# Mutations in a nanobody designed against a DUF4280 protein

The surface covered by the nanobody lay mostly on loops of its target, a DUF4280 domain-containing protein from Eubacteriales. It combined a hydrophobic patch of leucine, isoleucine and proline with polar side chains and exposed backbone. All structures and binding outcomes described here were computed, not measured.

Target sequence: MEKNIRDGAIIYCTLGTCKSKLIIPKEKNARINGEGQAVISDNVVGVNITNFCSCTRSSPPIPCTPLIILKWQLADKKHKIEGELAILDKCILPCLNGGIIKIEKSGQIKE

Starting nanobody sequence: QVQLVESGGGLVQAGGSLRLSCAASGRTSGIKAMGWFRQAPGKERESVAAISVRLGFPHYADSVKGRFTISRDNSKNTVYLQMNSLKPEDTAVYYCAAFARIPRDLYGYESYWGQGTQVTVSS

Predicted structure:
Amino acid sequence: MEKNIRDGAIIYCTLGTCKSKLIIPKEKNARINGEGQAVISDNVVGVNITNFCSCTRSSPPIPCTPLIILKWQLADKKHKIEGELAILDKCILPCLNGGIIKIEKSGQIKE
Amino acid sequence: QVQLVESGGGLVQAGGSLRLSCAASGRTSGIKAMGWFRQAPGKERESVAAISVRLGFPHYADSVKGRFTISRDNSKNTVYLQMNSLKPEDTAVYYCAAFARIPRDLYGYESYWGQGTQVTVSS
Repeated sequence: MEKNIRDGAIIYCTLGTCKSKLIIPKEKNARINGEGQAVISDNVVGVNITNFCSCTRSSPPIPCTPLIILKWQLADKKHKIEGELAILDKCILPCLNGGIIKIEKSGQIKE
Repeated sequence: QVQLVESGGGLVQAGGSLRLSCAASGRTSGIKAMGWFRQAPGKERESVAAISVRLGFPHYADSVKGRFTISRDNSKNTVYLQMNSLKPEDTAVYYCAAFARIPRDLYGYESYWGQGTQVTVSS
């Protein structure tokens, strides 16, 4: 079952050395469902995404410096929030330094 | 400090192909990625494809996967967008963009944009 993604979802990068949280600021999504729901434009480093500690594209690992230009991919075109596609647990976010950001936990309470 | 020049747009029938080119000049050494974006009348600008300068990994919006190919000339700061199986829905102004690190900002990128090239796909 594909799940909608909420504020506080656990995300990871395939080359990262730690997990991180997806952050959905309250003022951005306060009124959609009464809870912070993630959409494909929630891809901004320093707002929605911080880093994944170190990047294993080199040995030894170097600091993670996410380079994110595209929106979240693999969204279902029929699932929208305020006209923008919702993020689902199958969605991915490419980092142009080589890693793929994926969702481990949806942020829903029943995880 | 970075200039981008697009070429290759035009009018084409549905099912046809076009190849867009974008040459970067100026202070190009800081560019980490280049990409193509498009904007149709009355719609927001959307990302179409992007490629990292160092690693060469291409990435595509879902709407163009399998039809569009982004590539980069290793010896030049030039990127291409091969557009096949064009549909009327692909009609838009296509913009080339380049993204460079902001010095002393761990996460910041500065964007540079071309003037855009019109692609019109007739039925």

Residues were numbered sequentially along each chain, not by an antibody scheme. In the starting model, the binder's Phe37, Ala50 and Phe99 gathered around target Ile69, while its Ala50, Ser52 and His59 met target Leu96. From the binder's third complementarity-determining region (CDR3), Leu106 and Tyr109 rested against target Thr65 and Leu67, respectively. Each candidate was made from, and compared with, the best design up to that point, called the parent sequence.

1. The CDR3 mutations Y107V and Y109M gave a poorer predicted binder. Binder Tyr107 had grazed target Val45, Asn51 and Cys64, whereas valine settled against Val45 alone. Methionine kept little of Tyr109's contact with target Leu67, although binder Ala33 gained contact with target Ile69. A flexible chain may have covered Leu67 less well than a ring, but the mutations were not separated.

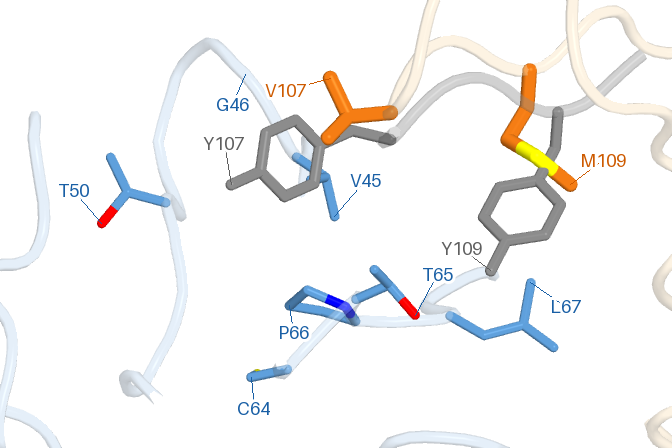
Y107V and Y109M are shown with old side chains in gray, new ones in orange and target residues, including Val45, Cys64 and Leu67, in blue. These views use one predicted model apiece and draw its polar contacts as dashes; the text follows the consensus of the predictions, so the two can differ.

2. With Y107E and G108T in CDR3, computed binding went down sharply. Binder Tyr107 had touched the target only lightly and Gly108 had no stable contact, yet the candidate could not be placed reliably. The added charge or the loss of glycine's backbone freedom may have disturbed the loop.

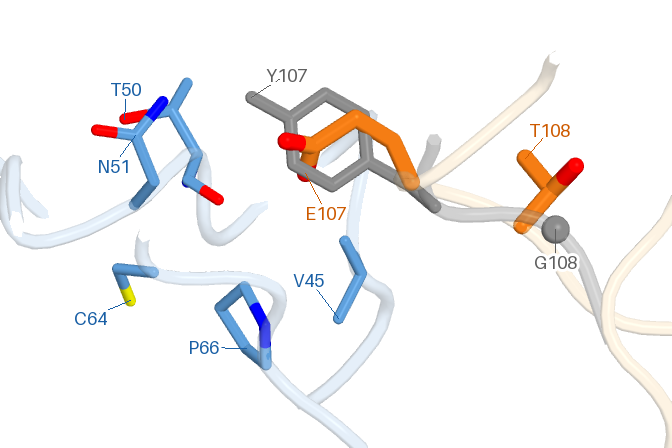
Y107E and G108T are shown near target Val45, Asn51 and Cys64.

3. Combining K32L in CDR1 with G108T in CDR3 was predicted to weaken binding greatly. Binder Lys32 had skimmed target Leu67, but no dependable complex emerged to show what leucine did there. G108T was shared with the previous candidate, which made it a suspect without establishing its effect.

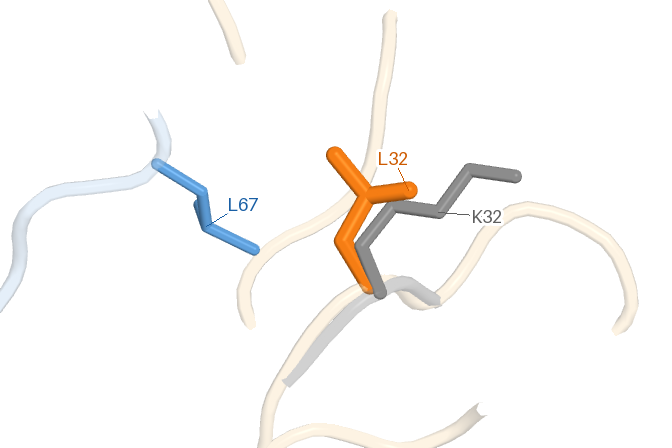
K32L is shown beside target Leu67, with the variant superimposed on the earlier design's pose.

4. The single CDR3 mutation F99Y ranked far worse. Binder Phe99 had lain against target Ile69, and adding a hydroxyl to its ring left the binding orientation uncertain. The contacts did not explain why so small a change was so costly in this parent sequence.

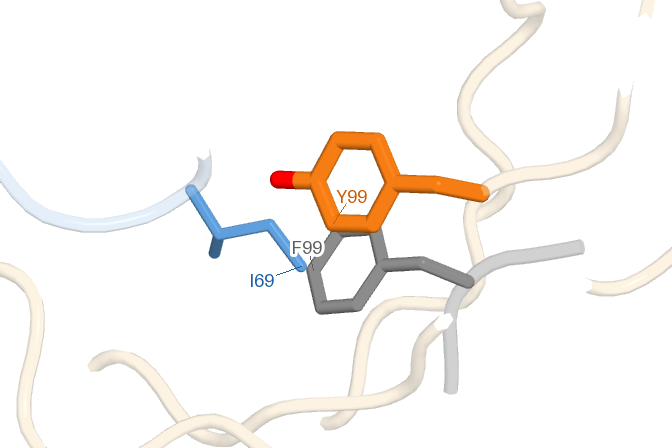
F99Y is shown beside target Ile69.

5. R101G and Y109S, both in CDR3, produced a much poorer predicted binder. Binder Arg101 had brushed target Thr65, and Tyr109 had covered target Leu67. No reliable arrangement was found for the candidate. Serine was probably too small to replace the ring, and glycine may also have loosened the loop.

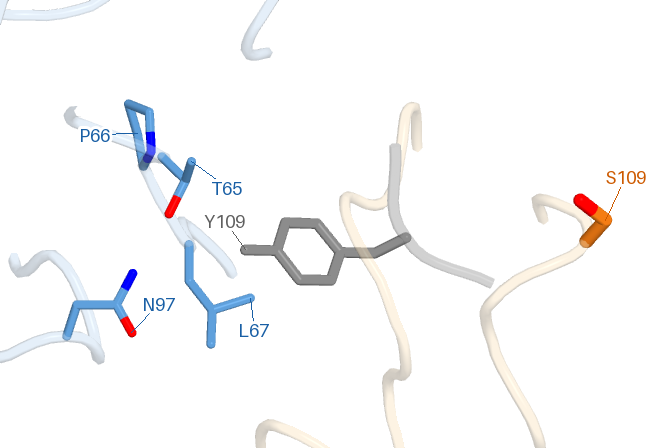
Y109S is shown near target Thr65, Leu67 and Asn97, with the variant superimposed on the earlier design's pose.

6. The CDR3 pair R101P and Y107F was predicted to impair binding severely. Both original residues had made only glancing contacts, around target Thr65 and Cys64, and the candidate's placement was unresolved. Proline restricts the backbone and phenylalanine lacks tyrosine's hydroxyl, so either might have altered the loop's shape.

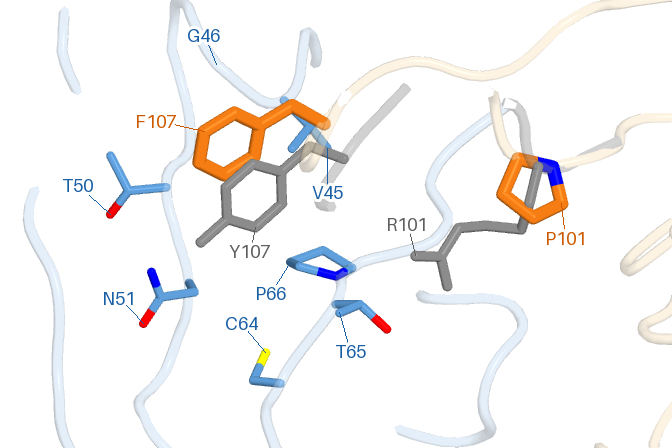
R101P and Y107F are shown near target Val45, Asn51, Cys64 and Thr65.

7. Computed binding fell steeply with A50F and S52G in CDR2. Binder Ala50 had fitted against target Ile69 and Leu96, with Ser52 also against Leu96. The candidate yielded no trustworthy complex. Although phenylalanine suits hydrophobic surroundings, it may have been too large for this space, while glycine removed a contacting side chain.

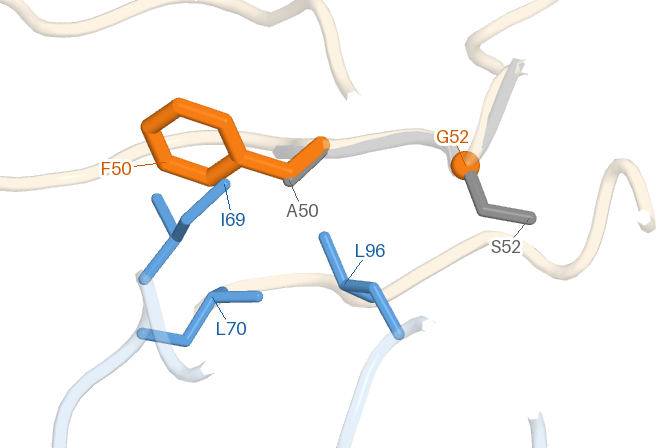
A50F and S52G are shown near target Ile69, Leu70 and Leu96, with the variant superimposed on the earlier design's pose.

8. The candidate carrying E110Y in CDR3 ranked far worse. Binder Glu110 had no persistent partner on the target, and the tyrosine variant could not be positioned with confidence. Direct contacts offered no explanation.

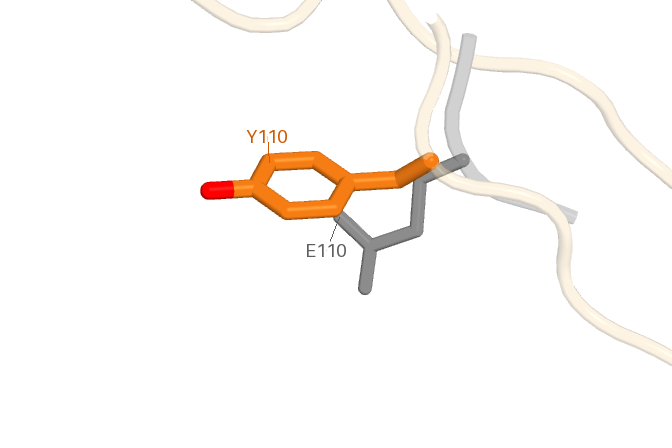
E110Y is shown with no target residue close enough to draw.

9. K32R in CDR1 and I102N in CDR3 were together predicted to improve binding. Binder Arg32 grazed target Leu67 as lysine had, and position 102 held no lasting contact before or after. The contacts therefore left the gain unexplained, although a polar residue may have suited the loop better than isoleucine. Both mutations entered the parent sequence.

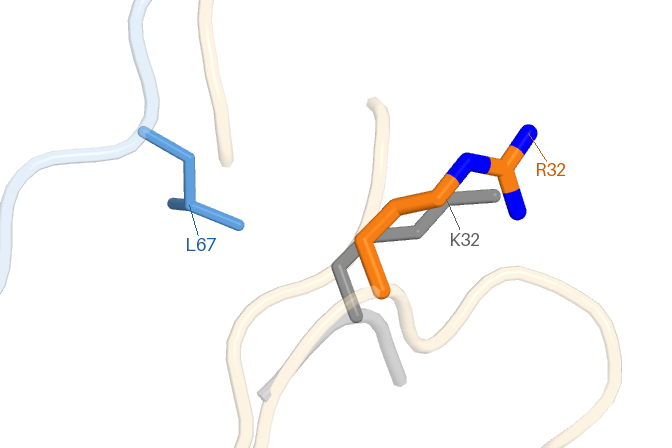
K32R is shown beside target Leu67.

10. Introducing R101H and L106V into CDR3 made computed binding go down. Binder Arg101 and Leu106 had each just reached target Thr65, and neither shorter replacement did so consistently. Hydrogen bonds from binder Ser47 and Ser52 to the backbone of target Ile69 and Leu96 also disappeared, suggesting a shift that extended beyond the loop.

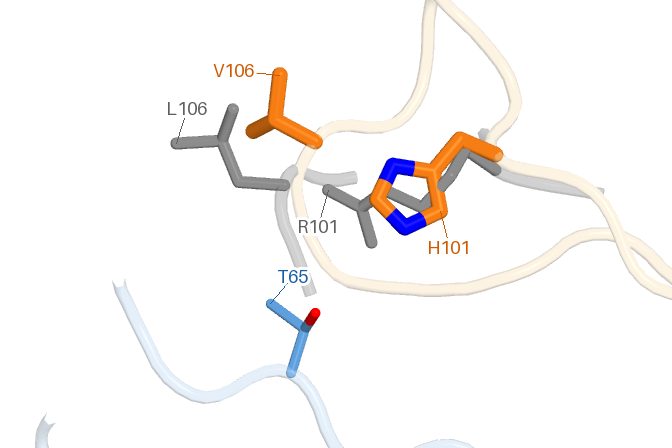
R101H and L106V are shown near target Thr65.

11. D105N, alone in CDR3, gave a better predicted binder and was carried forward. Neither aspartate nor asparagine engaged the target steadily. Because the mutation removed a negative charge with little change in size, an electrostatic or conformational benefit was plausible, but no contact demonstrated it.

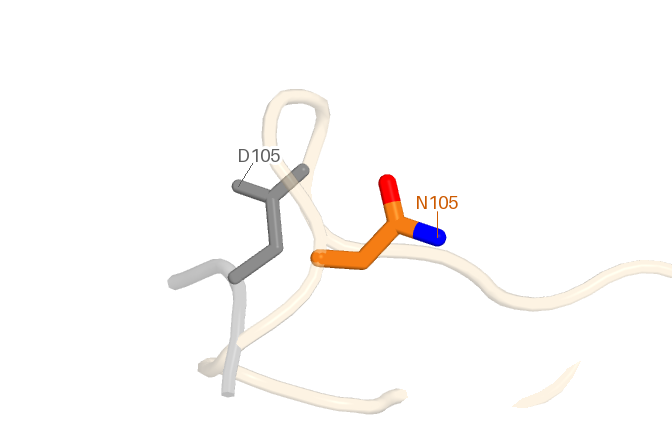
D105N is shown with no target residue close enough to draw.

12. R32I in CDR1 with I51M in CDR2 ranked far worse. Binder Arg32 had sat near the similarly charged target Arg57, whereas isoleucine nestled against target Leu67, a seemingly favorable exchange. Position 51 stayed in marginal contact with target Leu96. However, binder Ser47 and Ser52 lost their packing against target Ile69 and Leu96, which may have outweighed any local gain.

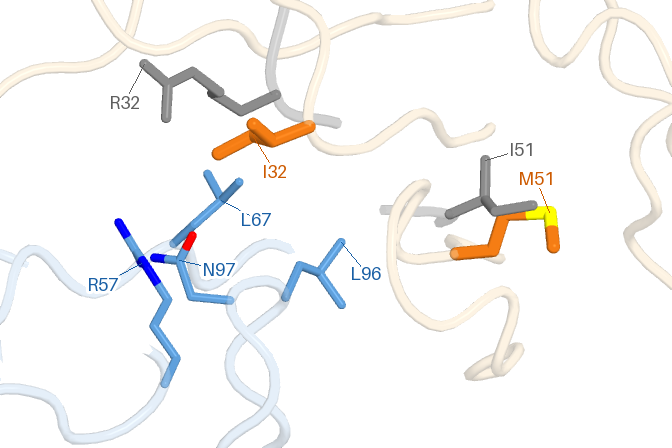
R32I and I51M are shown near target Arg57, Leu67 and Leu96.

13. M34V in CDR1 and F99Y in CDR3 were jointly predicted to strengthen binding, and both joined the parent sequence. Binder position 34 had no stable target contact in either form, Tyr99 met target Leu67 and Ile69 just as phenylalanine had, and binder His59 lost contact with target Leu96. None of this explained the gain. The contrast with candidate 4 suggested that tyrosine's effect depended on its surroundings, altered here by Val34 and by the mutations already retained.

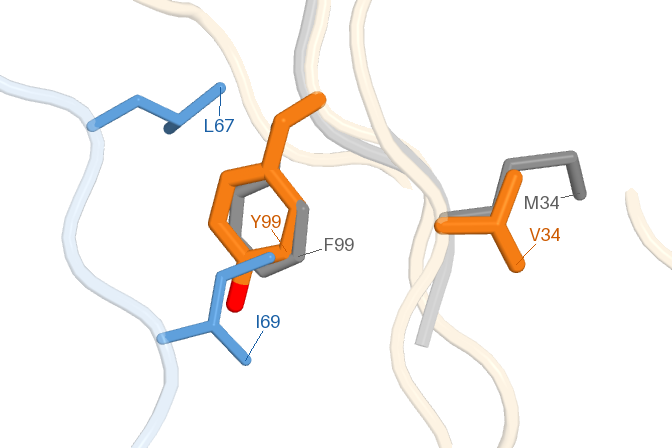
M34V and F99Y are shown with target Leu67 and Ile69.

14. Y109Q in CDR3 sent computed binding sharply down. In the parent sequence, binder Tyr109 now lay against target Thr65 and Leu67 and formed hydrogen bonds with Asn97 and with both the side chain and backbone of Thr65. Glutamine bonded instead to the backbone of target Ile68. Binder Arg32 and His59 gained contacts, but Ala33 left target Leu96 and Ser47 lost its bond to target Ile69. Polarity alone apparently could not replace tyrosine.

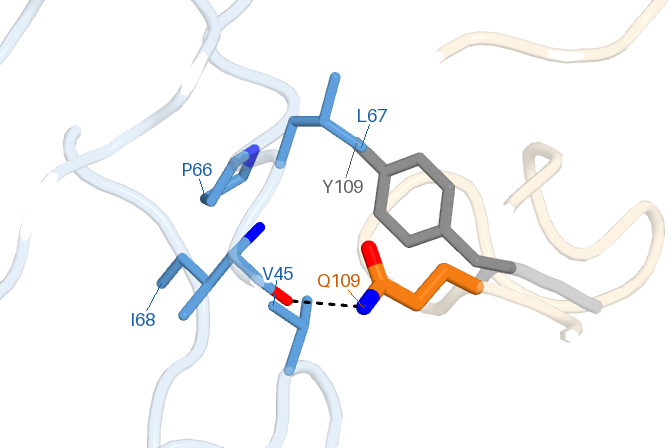
Y109Q is shown near target Pro66, Leu67 and Ile68, with the old binder superimposed on the new pose.

15. At the same position, Y109I gave a much poorer predicted binder. No credible bound arrangement was obtained. Isoleucine retained hydrophobic character but offered neither a flat ring nor a hydroxyl, and so probably could not reproduce the interactions with target Thr65 and Asn97.

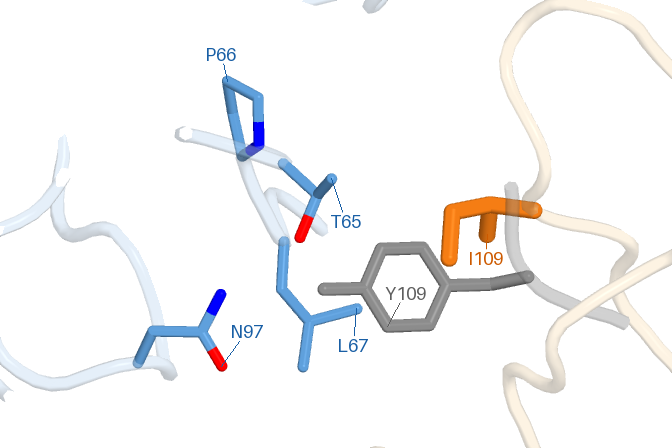
Y109I is shown near target Thr65, Leu67 and Asn97.

16. The CDR1 mutation R32L was predicted to impair binding greatly. It removed the positive charge near target Arg57 and left only a faint contact with target Leu67. Relief of repulsion might have been expected to help, so the contacts did not account for the result. Together with candidates 3 and 12, it suggested that binder position 32 favored a long, basic side chain over a branched hydrophobic one.

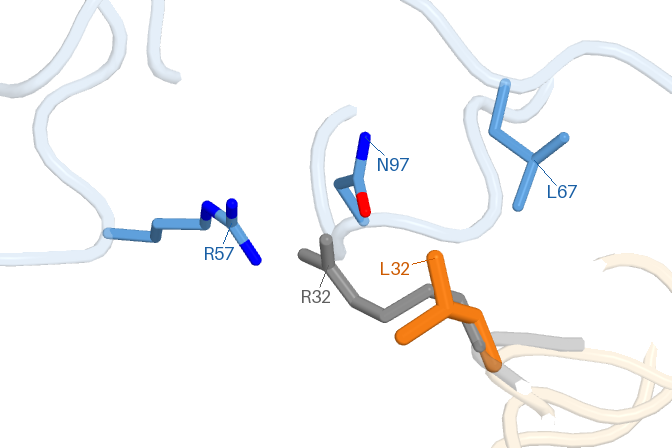
R32L is shown near target Arg57, Leu67 and Asn97.

17. With F57Y in CDR2, the candidate ranked far worse. Binder Phe57 had lightly touched target Leu96 and Gly98, whereas tyrosine kept no regular contact. Binder Asp62 also lost its packing against target Gln73, and binder Arg32 no longer lay near target Arg57. The added hydroxyl may have changed how the nanobody was seated.

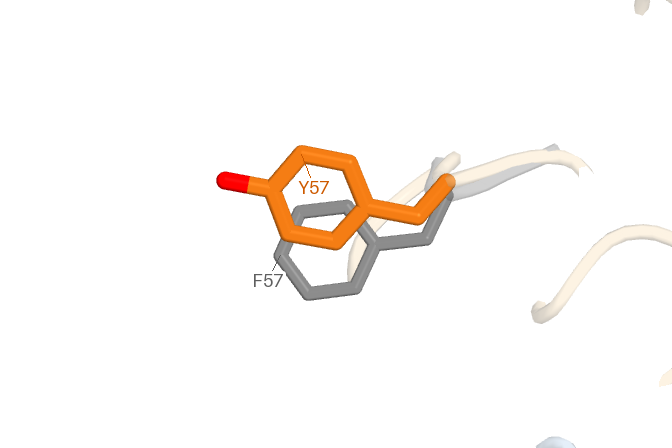
F57Y is shown with the old binder superimposed on the new pose and no target residue close enough to draw.

18. Y109R in CDR3 was predicted to weaken binding substantially. Like glutamine, arginine exchanged tyrosine's interactions with target Thr65, Leu67 and Asn97 for a hydrogen bond to the backbone of Ile68. Binder Ala50 and His59 gained packing, but Ala33 lost target Leu96 and Ser47 lost target Ile69. This again implied a need for both ring packing and hydrogen bonding.

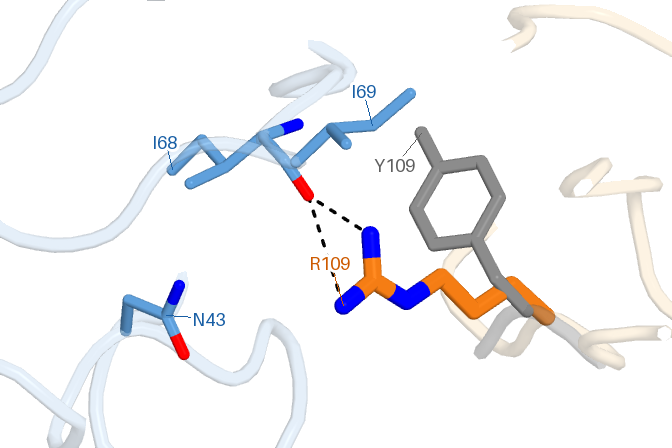
Y109R is shown near target Asn43, Ile68 and Ile69, with the old binder superimposed on the new pose.

19. A100E and G108S in CDR3 left computed binding essentially unchanged, and the parent sequence was kept. Neither position contacted the target consistently before or after, although binder Arg101 gained a hydrogen bond to target Thr65. Glycine at position 108 thus appeared replaceable, at least in this combination.

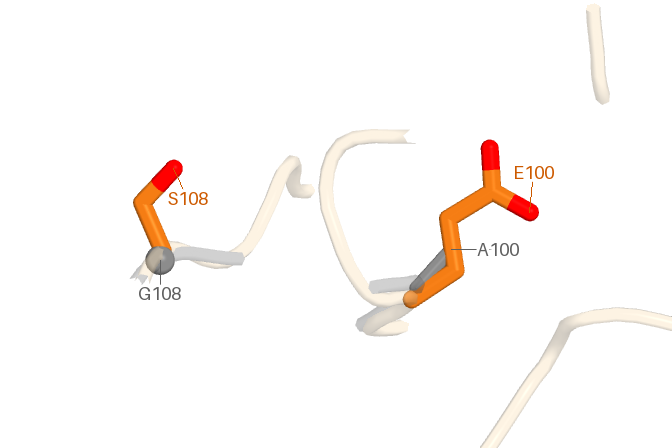
A100E and G108S are shown with no target residue close enough to draw.

The best design overall was candidate 13, which carried K32R, M34V, F99Y, I102N and D105N. It was a far better predicted binder than the starting nanobody, and its interface was modelled with confidence.

Final sequence: QVQLVESGGGLVQAGGSLRLSCAASGRTSGIRAVGWFRQAPGKERESVAAISVRLGFPHYADSVKGRFTISRDNSKNTVYLQMNSLKPEDTAVYYCAAYARNPRNLYGYESYWGQGTQVTVSS

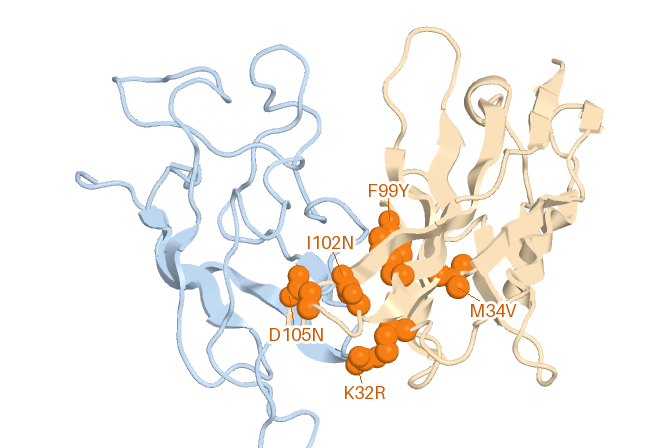
The whole final complex is shown with the target in pale blue, the binder in pale orange and the side chains that differ from the start as orange spheres.

The predictions favored a binder that covered the target's hydrophobic patch with a mixture of rings and small side chains. The binder's aromatic Phe37 and Tyr99 met target Ile69, Tyr99 also covered Leu67, and His59 lay against target Leu70 and Pro94. Its small Ala33, Ser47, Ala50 and Ser52 fitted around target Ile69 and Leu96, while framework Ser47, Tyr60 and Asp62 supplied hydrogen bonds to target Ile69, Gln73 and Leu74, respectively. The clearest preference was for tyrosine at binder position 109, where it combined packing against target Leu67 with hydrogen bonds to Thr65 and Asn97.

Elsewhere on the binder, the predictions favored a basic residue at 32, phenylalanine over tyrosine at 57, asparagine over aspartate at 105 and glutamate over tyrosine at 110. They argued against replacing Tyr109 or making position 32 hydrophobic and, less certainly because those mutations came in pairs, against bulk at 50, threonine at 108 and replacement of Arg101 or Tyr107. Tyrosine at 99 was accepted only alongside other changes, and several retained mutations had no stable target contact, so the residues supporting the binding loops appeared to matter along with those on the interface.